Designing an antibody Fv against a DUF6894 protein

A phenylalanine at the end of a helix, with acidic residues close by, is the landmark of this site on a DUF6894 domain-containing protein from Methylobacterium durans. The binder is an antibody Fv, with its VH and VL each numbered sequentially. All structures and binding outcomes here are computed, not measured.

Target sequence: MKTPRYFIDLHDGSGLLRDDEGFELPDEEAARGKLTSILGRVAREFLPDTDQQVFTAAVRDQTGKVILRARLSLEVERTN

Starting design: VH: EVKLQESGPSLVKPSQTLSLTCSVTGDSITRRPWSWIRQFPGNRLEYMGFVSSRGRTKYNPSLKSRISITRDTSKNQYYLDLNSVTTEDTAVYYCANQFLDYWGQGTTVTVSS VL: DIELTQSPATLSVTPGNSVSISCRASQSDDLSGPYNAMFWYQQKSHESPRLLIKYTRTLESGIPSRFSGSGSGTDFTLSINSVETEDLAVYFCQQIRNQIFTFGGGTKLEIK

A model of the two together, with the target as the first chain:
């Protein structure tokens, strides 16, 4: 029995990081958790004192199909 | 093309303040964080801290009582001040961008009587 | 707070052979998932450091494919297949945590 493989691409502000090796994960729910964990980790380290920033990531399955996308964005707006 | 250039004195006496300038061309210092890093004799690298796009700073805890990073947005320059230096602060000082993929050439600062 | 231990401190290799450089982090980055923030730099004599590898295994644009990175948890490796004379340099691993970068002590690669 083989564990499915998922590929997680990331845009972190320095450009696209394409995942050519992938991760062995049991199902799409695990891939979703991995996706959000990566985005959270990146945001914690690279969002110092900014009012606007966007990070995006995508999960591709073994056929190359993008099955999940996530966007994490920060927008700070002065009111008035 | 982003370019960074360090400048400042090459010799500083113990107990004085080391002051350096980084001049940035090809990018605005108000768009992203900018960093200072130093390299000691024997190759060890130490990240010193950054100034953010909004002018806020964060410093390596090992230096936080002695370090100050400031900037002049009209000159597109940012600065390093390191107080109360000792001979152990002798190093090559680099400025660098947010992701540390662009570095200056480095400037050697010697702390000696 | 993170310490990075590189080994070996010095490595001598004949051109055409392959080498590996180890970097061990004092703490695992397990809560951030598998995209460990391990980066690798090359510094040739009289030059500034040059970024080689981002996020453990992603080659920076323009870096030859003979360079590769691997690892997870606390143990990471930079590999150079078929070393060339231009690869003479000091190599550093680097990690970011709490917005502060930490560098390993460096590994000097000598070509014989």
């Amino acid at each position: 029995m083989k564990t499915p493989r998922y590929f997680i691409d990331l845009h972190d502000g320095s450009g696209l990081l394409r995942d050519d090796e992938g991760f062995e994960l049991p199902d799409e729910e695990a891939a979703r958790g991995k996706l959000t964990s990566i985005l959270g980790r990146v945001a914690r380290e690279f969002l110092p004192d900014t009012d606007q920033q966007v990070f995006t990531a995508a999960v591709r399955d073994q056929t190359g199909k993008v099955i999940l996308r996530a966007r994490l964005s920060l927008e700070v707006e002065r009111t008035n | 093309e982003v370019k960074l250039q360090e400048s400042g004195p090459s010799l500083v006496k113990p107990s004085q303040t080391l002051s350096l300038t980084c001049s940035v061309t090809g990018d605005s210092i108000t768009r992203r964080p900018w960093s200072w890093i130093r390299q000691f004799p024997g190759n060890r690298l130490e990240y010193m801290g950054f100034v953010s796009s909004r002018g806020r700073t964060k410093y390596n805890p090992s230096l936080k009582s002695r370090i100050s990073i400031t900037r002049d947005t009209s000159k597109n320059q940012y600065y390093l001040d390191l107080n109360s230096v000792t001979t152990e602060d002798t190093a090559v000082y680099y400025c660098a961008n947010q992701f540390l993929d662009y570095w200056g050439q480095g400037t050697t600062v010697t702390v000696s009587s | 707070d993170i310490e990075l231990t590189q080994s070996p401190a010095t490595l001598s290799v004949t051109p055409g052979n392959s080498v590996s450089i180890s970097c061990r982090a004092s703490q695992s980055d397990d809560l951030s998932g598998p995209y460990n923030a391990m980066f690798w730099y090359q510094q040739k004599s009289h030059e500034s450091p040059r970024l080689l590898i981002k996020y453990t295994r992603t080659l920076e644009s323009g870096i030859p494919s003979r360079f590769s990175g691997s690892g997870s948890g606390t143990d990471f490796t930079l590999s150079i297949n078929s070393v060339e004379t231009e690869d003479l340099a000091v190599y550093f691993c680097q990690q970011i945590r709490n917005q502060i970068f930490t560098f390993g002590g460096g590994t000097k690669l000598e070509i014989k």

Each mutant is made from the working design, the best so far, and compared with it.

1. VH P33A+S53N alters a proline that grazes target P48 and a serine that grazes target D49 and T50. The mutant's predicted affinity is about maintained, and the starting design stays in place. VH A33 still only brushes P48, while VH N53 hydrogen-bonds to T50 and the D49 backbone. These exposed bonds may do little more than replace bonds to water.

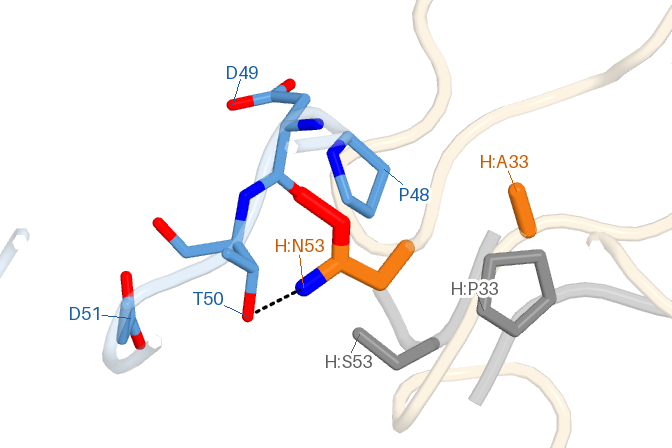
VH S53N and P33A near target P48, D49, T50 and D51, with old side chains gray, new ones orange and target residues blue. These views use one predicted model apiece and draw its polar contacts as dashes; the text counts only contacts that most of the models share.

2. VL D29N+Y55V replaces an aspartate salt-bridged to target R41 and R44, and a tyrosine that hydrogen-bonds to target D12 and rests against L17 and F46. This mutant may well bind less tightly than the working design, by prediction, and is dropped. No reliable pose emerges. Asparagine lacks the charge and valine lacks the ring and hydroxyl, so either loss could matter.

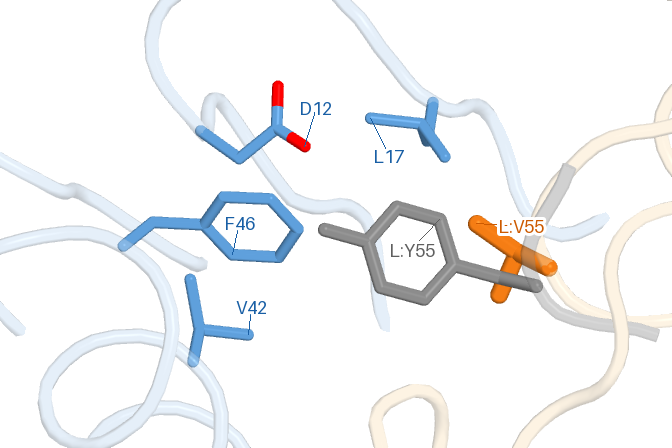
VL Y55V, overlaid on the earlier pose, with target D12, L17, V42 and F46.

3. VH F99L changes a CDR-H3 ring lying against target G13, S14 and F46. For this mutant, the computed affinity declines, so the phenylalanine stays. Its placement on the target is uncertain, but leucine probably covers less of this surface and offers nothing polar in return.

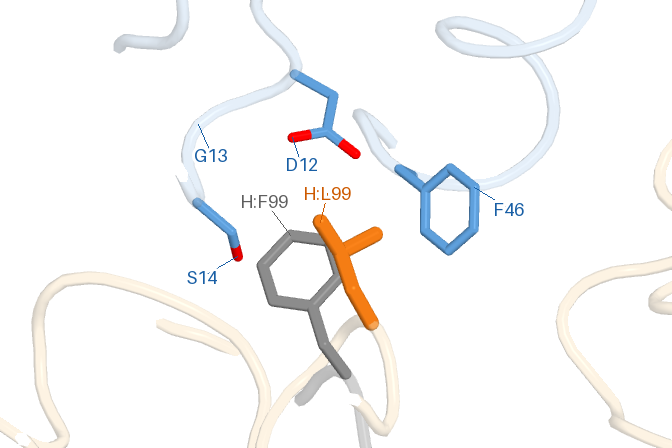
VH F99L beside target D12, G13, S14 and F46.

4. VH R54K + VL D29N+I96R alters VH R54, salt-bridged to target D51, along with the arginine-pairing VL D29. VL I96 packs against target E45 and F46, and its backbone hydrogen-bonds to R41. The combination is likely a setback for predicted binding and is discarded. With no dependable pose, the cause is unclear, though an arginine near target R41 could be repelled.

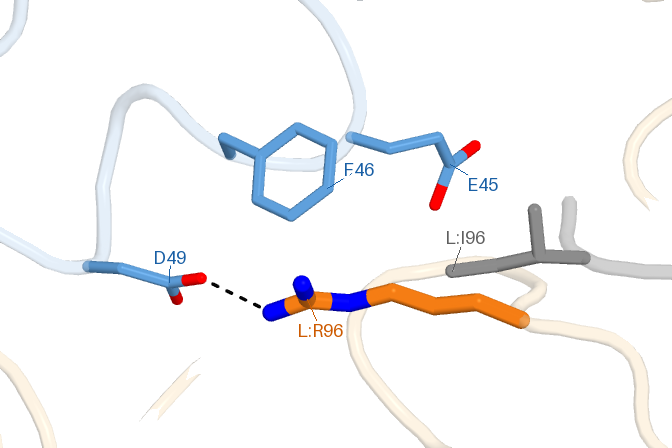
VL I96R with target E45, F46 and D49.

5. VH S52N + VL L31A+I96D+N98P changes VH S52, which lies against target D49, and VL L31, which skims target S37. VL I96 and N98 make backbone hydrogen bonds to target R41 and E45, respectively. Taken together, these mutations appear to strongly disfavor modelled binding, and none is kept. The pose is unresolved. Aspartate would put a like charge beside target E45, and proline has no backbone NH to donate, so both are suspects.

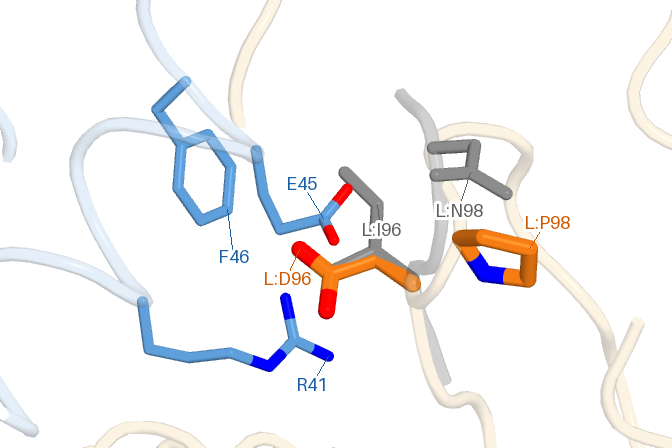
VL I96D and N98P, overlaid on the earlier pose, with target R41, E45 and F46.

6. VH F99R returns to the ring that contacts target G13, S14 and F46. Once this mutation is made, the predicted interaction is strengthened, and the mutant becomes the working design. Arginine forms a salt bridge with target D12, hydrogen-bonds to its backbone and still packs against F46. It probably succeeds where leucine did not because its long stem covers the ring while its charged tip reaches the acid.

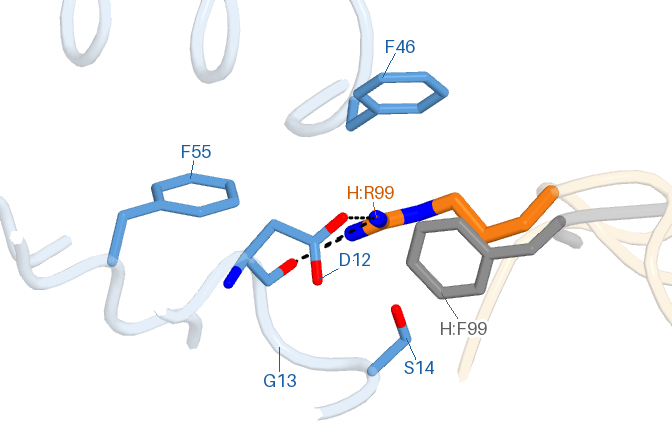
VH F99R among target D12, G13, S14, F46 and F55.

7. VH Q98V replaces a glutamine that rests on target F46 and hydrogen-bonds to its backbone. The mutant's predicted affinity falls sharply, and it is set aside. No trustworthy pose is found. Short, branched valine has no side-chain hydrogen-bond donor and probably cannot reach as far across the target.

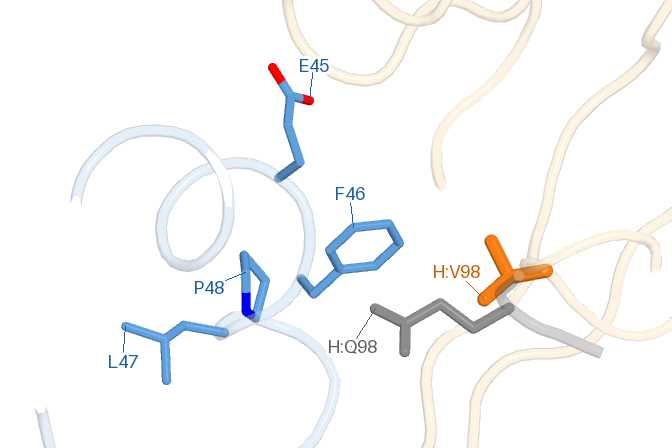
VH Q98V with target E45, F46, L47 and P48.

8. VH R54N + VL D30L+I96E changes VH R54, now salt-bridged to target D49 and D51, and VL D30, at the fringe of target S37 and R41. It also replaces VL I96, against target E45 and F46. In the model, this mutant may well bind far less tightly, so the working design stands. Its pose is uncertain and no single cause is isolated, but an acid again sits near target E45.

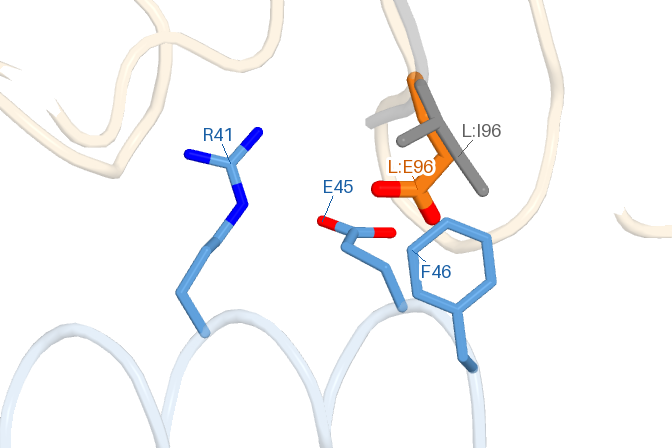
VL I96E, overlaid on the earlier pose, with target R41, E45 and F46.

9. VH F50Y+S53A+R54Y reworks CDR-H2, where VH F50 touches target P48, S53 hydrogen-bonds to the target D49 backbone, and R54 pairs with target D49 and D51. Predicted affinity holds about steady, and the mutations are not adopted. VH Y50 hydrogen-bonds to D49, A53 bonds to it backbone to backbone, and Y54 lies against D51. The lost salt bridges seem either modest in value or offset by these contacts.

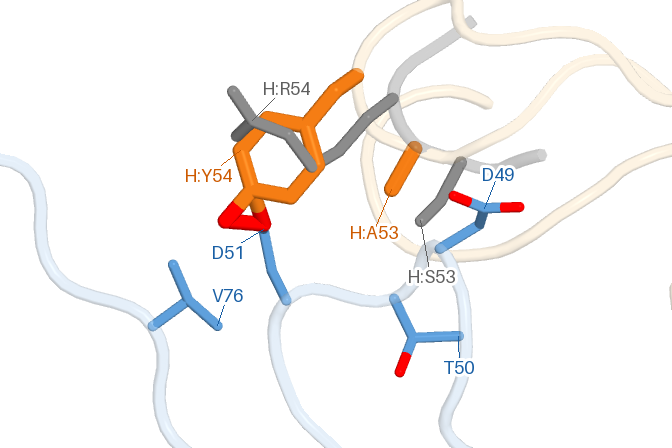
VH R54Y and S53A with target D49, T50, D51 and V76.

10. VH S53K + VL Y55I replaces the serine bonded to the target D49 backbone and the tyrosine contacting target D12 and L17. The pair is likely a major setback for computed binding and is rejected. No convincing pose results. As with valine earlier, losing the tyrosine's ring and hydroxyl is a plausible cause, although neither substitution is tested alone.

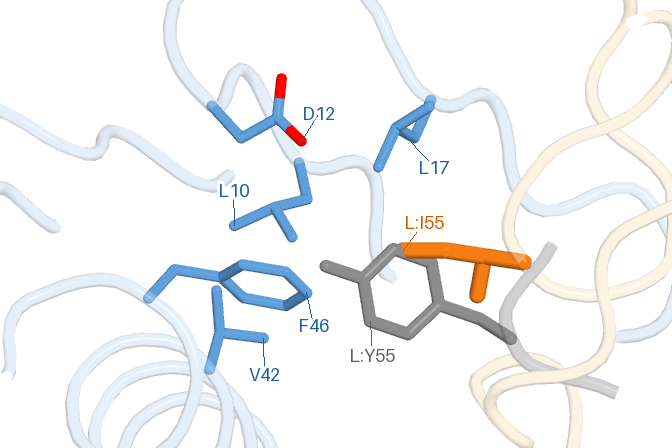
VL Y55I with target L10, D12, L17, V42 and F46.

11. VH P33A+Q98Y changes the proline grazing target P48 and the glutamine bonded to the target F46 backbone. Taken together, they appear to favor predicted binding, and both enter the working design. VH Y98 hydrogen-bonds to the target E45 backbone and spreads over F46, P48 and D49, supplying reach and polarity that valine lacked. VH A33 now bonds backbone to backbone with D49, plausibly using the NH that proline lacks. P33A brought no clear gain in the first mutant, so it may depend on the tyrosine.

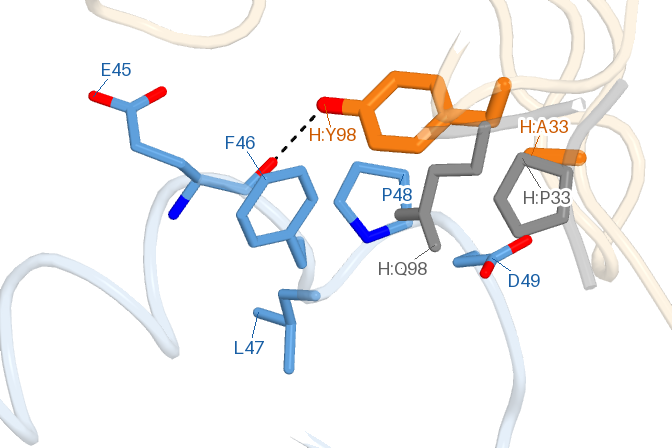
VH Q98Y and P33A along target E45, F46, L47, P48 and D49.

12. VH R54G + VL Y35H+I96P alters VH R54, paired with target D51, and VL I96, against target E45 and F46. VL Y35 hydrogen-bonds to the backbone of target I8, L10 and L17 and also touches D9 and I38. With these mutations, the modelled interaction is strengthened, and all are carried forward. VH G54 makes no lasting contact, while VL H35 keeps the I8 and L17 bonds and meets D19. VL P96 retains the backbone bond to R41 and may stiffen CDR-L3, and VL F101 now packs against F46. The contacts do not single out the source of the gain.

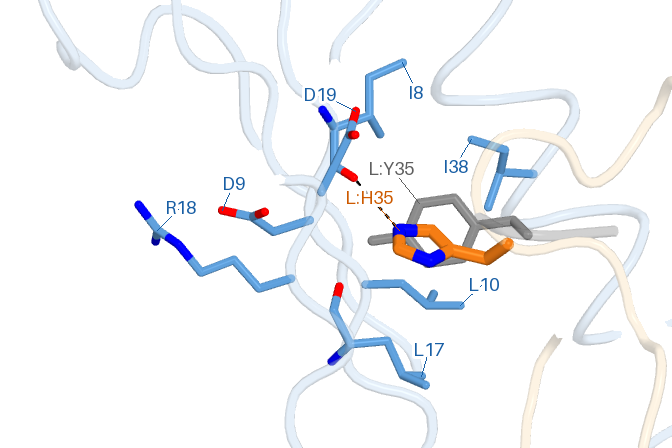
VL Y35H among target I8, D9, L10, L17, R18, D19 and I38.

13. VH Y98W + VL L31I+Q99L changes the tyrosine spanning target E45 to D49, and VL L31, which brushes target S37, I38 and R41. VL Q99 hydrogen-bonds with target R44 and E45 and touches P48. The mutant's computed affinity decreases steeply, so it is not kept. There is no reliable pose. Tryptophan may fit poorly where tyrosine sat, and leucine cannot make glutamine's side-chain hydrogen bonds.

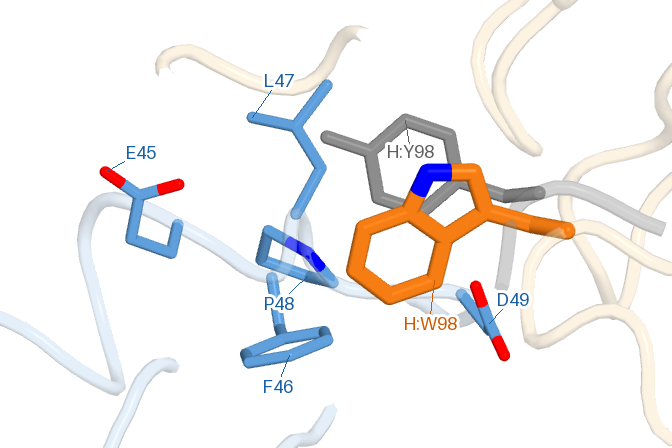
VH Y98W with target E45, F46, L47, P48 and D49.

14. VL L31T+F39W+F101L alters the leucine near the target helix and two phenylalanines, VL F39 grazing target F46 and VL F101 packed against it. By prediction, this mutant may well bind much less tightly, and it is dropped. VL T31 gains a backbone bond to target K34 and VL W39 packs against F46, but VL L101 loses contact. VH R99 and VL P96 also lose packing, suggesting that the larger ring does not make up for a looser fit nearby.

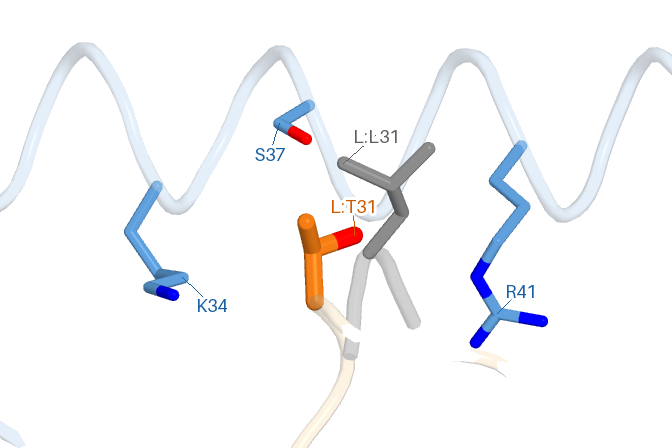
VL L31T near target K34, S37 and R41.

15. VL H35W+A37L+T58K+N98L changes VL H35, among target I8, L10, L17 and D19, and VL A37, which hardly reaches target R41. VL T58 touches target L17, and VL N98 bonds through its backbone to target E45. Predicted affinity improves, and this becomes the working design. VL W35 keeps the I8 bond and adds packing with R18 and I38, while VL L37 fills space against R41, E45 and F46. VL L98 keeps its backbone bond and adds R44, and VL K58 still touches L17. Fuller packing is the likely reason, though no mutation can be credited alone.

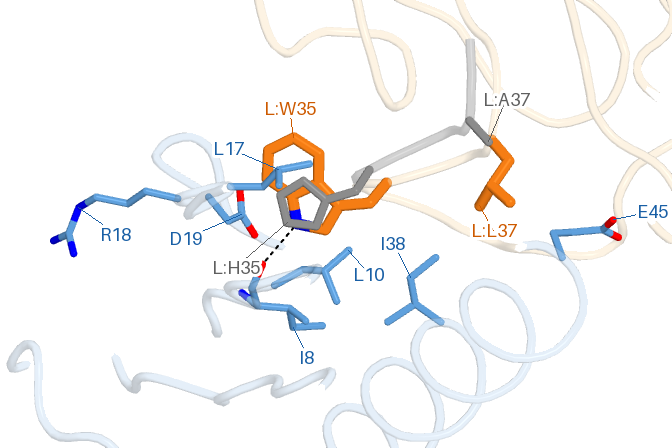
VL H35W and A37L with target I8, L10, L17, R18, D19, I38 and E45.

16. VH A33R + VL L31N+L37V replaces the alanine against target D49 and two leucines, VL L31 now packed on target S37, I38 and R41, and VL L37 on target R41, E45 and F46. This is likely a large setback for predicted binding, and the working design is retained. VH R33 adds contacts with P48, but VH F50 and Y98 lose theirs, perhaps crowded out. VL N31 only skims the helix and VL V37 reaches just R41, so thinner packing probably contributes too.

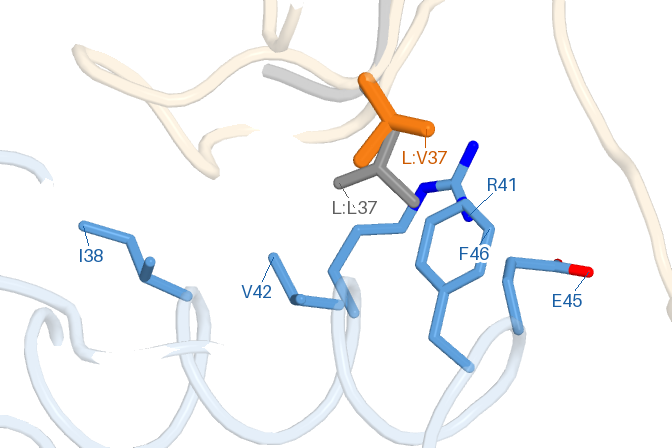
VL L37V with target I38, R41, V42, E45 and F46.

The best design overall is mutant 15, which carries VH P33A+R54G+Q98Y+F99R and VL Y35W+A37L+T58K+I96P+N98L. It is predicted to bind far better than the starting design, with a confidently modelled interface.

Final design: VH: EVKLQESGPSLVKPSQTLSLTCSVTGDSITRRAWSWIRQFPGNRLEYMGFVSSGGRTKYNPSLKSRISITRDTSKNQYYLDLNSVTTEDTAVYYCANYRLDYWGQGTTVTVSS VL: DIELTQSPATLSVTPGNSVSISCRASQSDDLSGPWNLMFWYQQKSHESPRLLIKYTRKLESGIPSRFSGSGSGTDFTLSINSVETEDLAVYFCQQPRLQIFTFGGGTKLEIK

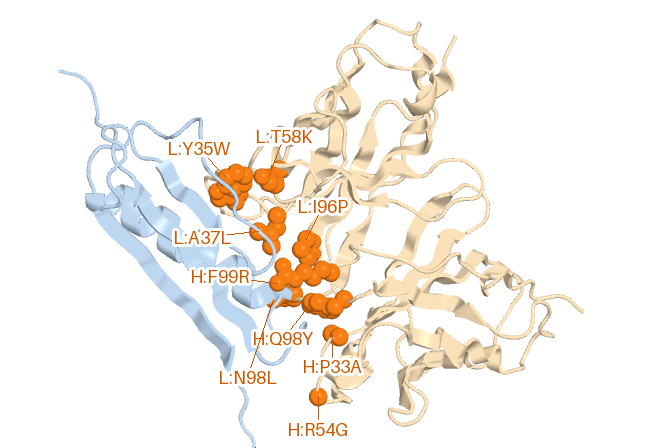
The whole final complex, with the target pale blue, the binder pale orange and side chains that differ from the start shown as orange spheres.

The predictions favor a binder that surrounds target F46 with rings and long side chains. VH position 98 suits a tyrosine that also bonds to the target backbone, and VH position 99 suits an arginine reaching target D12, the only gain traced to a single mutation. VL F39, Y55 and F101 add aromatic contacts around F46, with Y55 also bonding to D12.

Elsewhere, the favored design has leucines at VL 31, 37 and 98 along the target helix, and a large hydrogen-bonding ring at VL 35 against target L10 and L17. A small VH 33 meets the target D49 backbone, and VL Q99 bonds to target R44 and E45. The salt bridges of VH R54 appear dispensable.

The predictions disfavor valine at VH 98 and leucine at VH 99. On weaker evidence from combined mutations, they also argue against charge at VL 96, aliphatic residues at VL 55, replacing VL L31, shrinking VL L37 or F101, and enlarging VH A33 or Y98.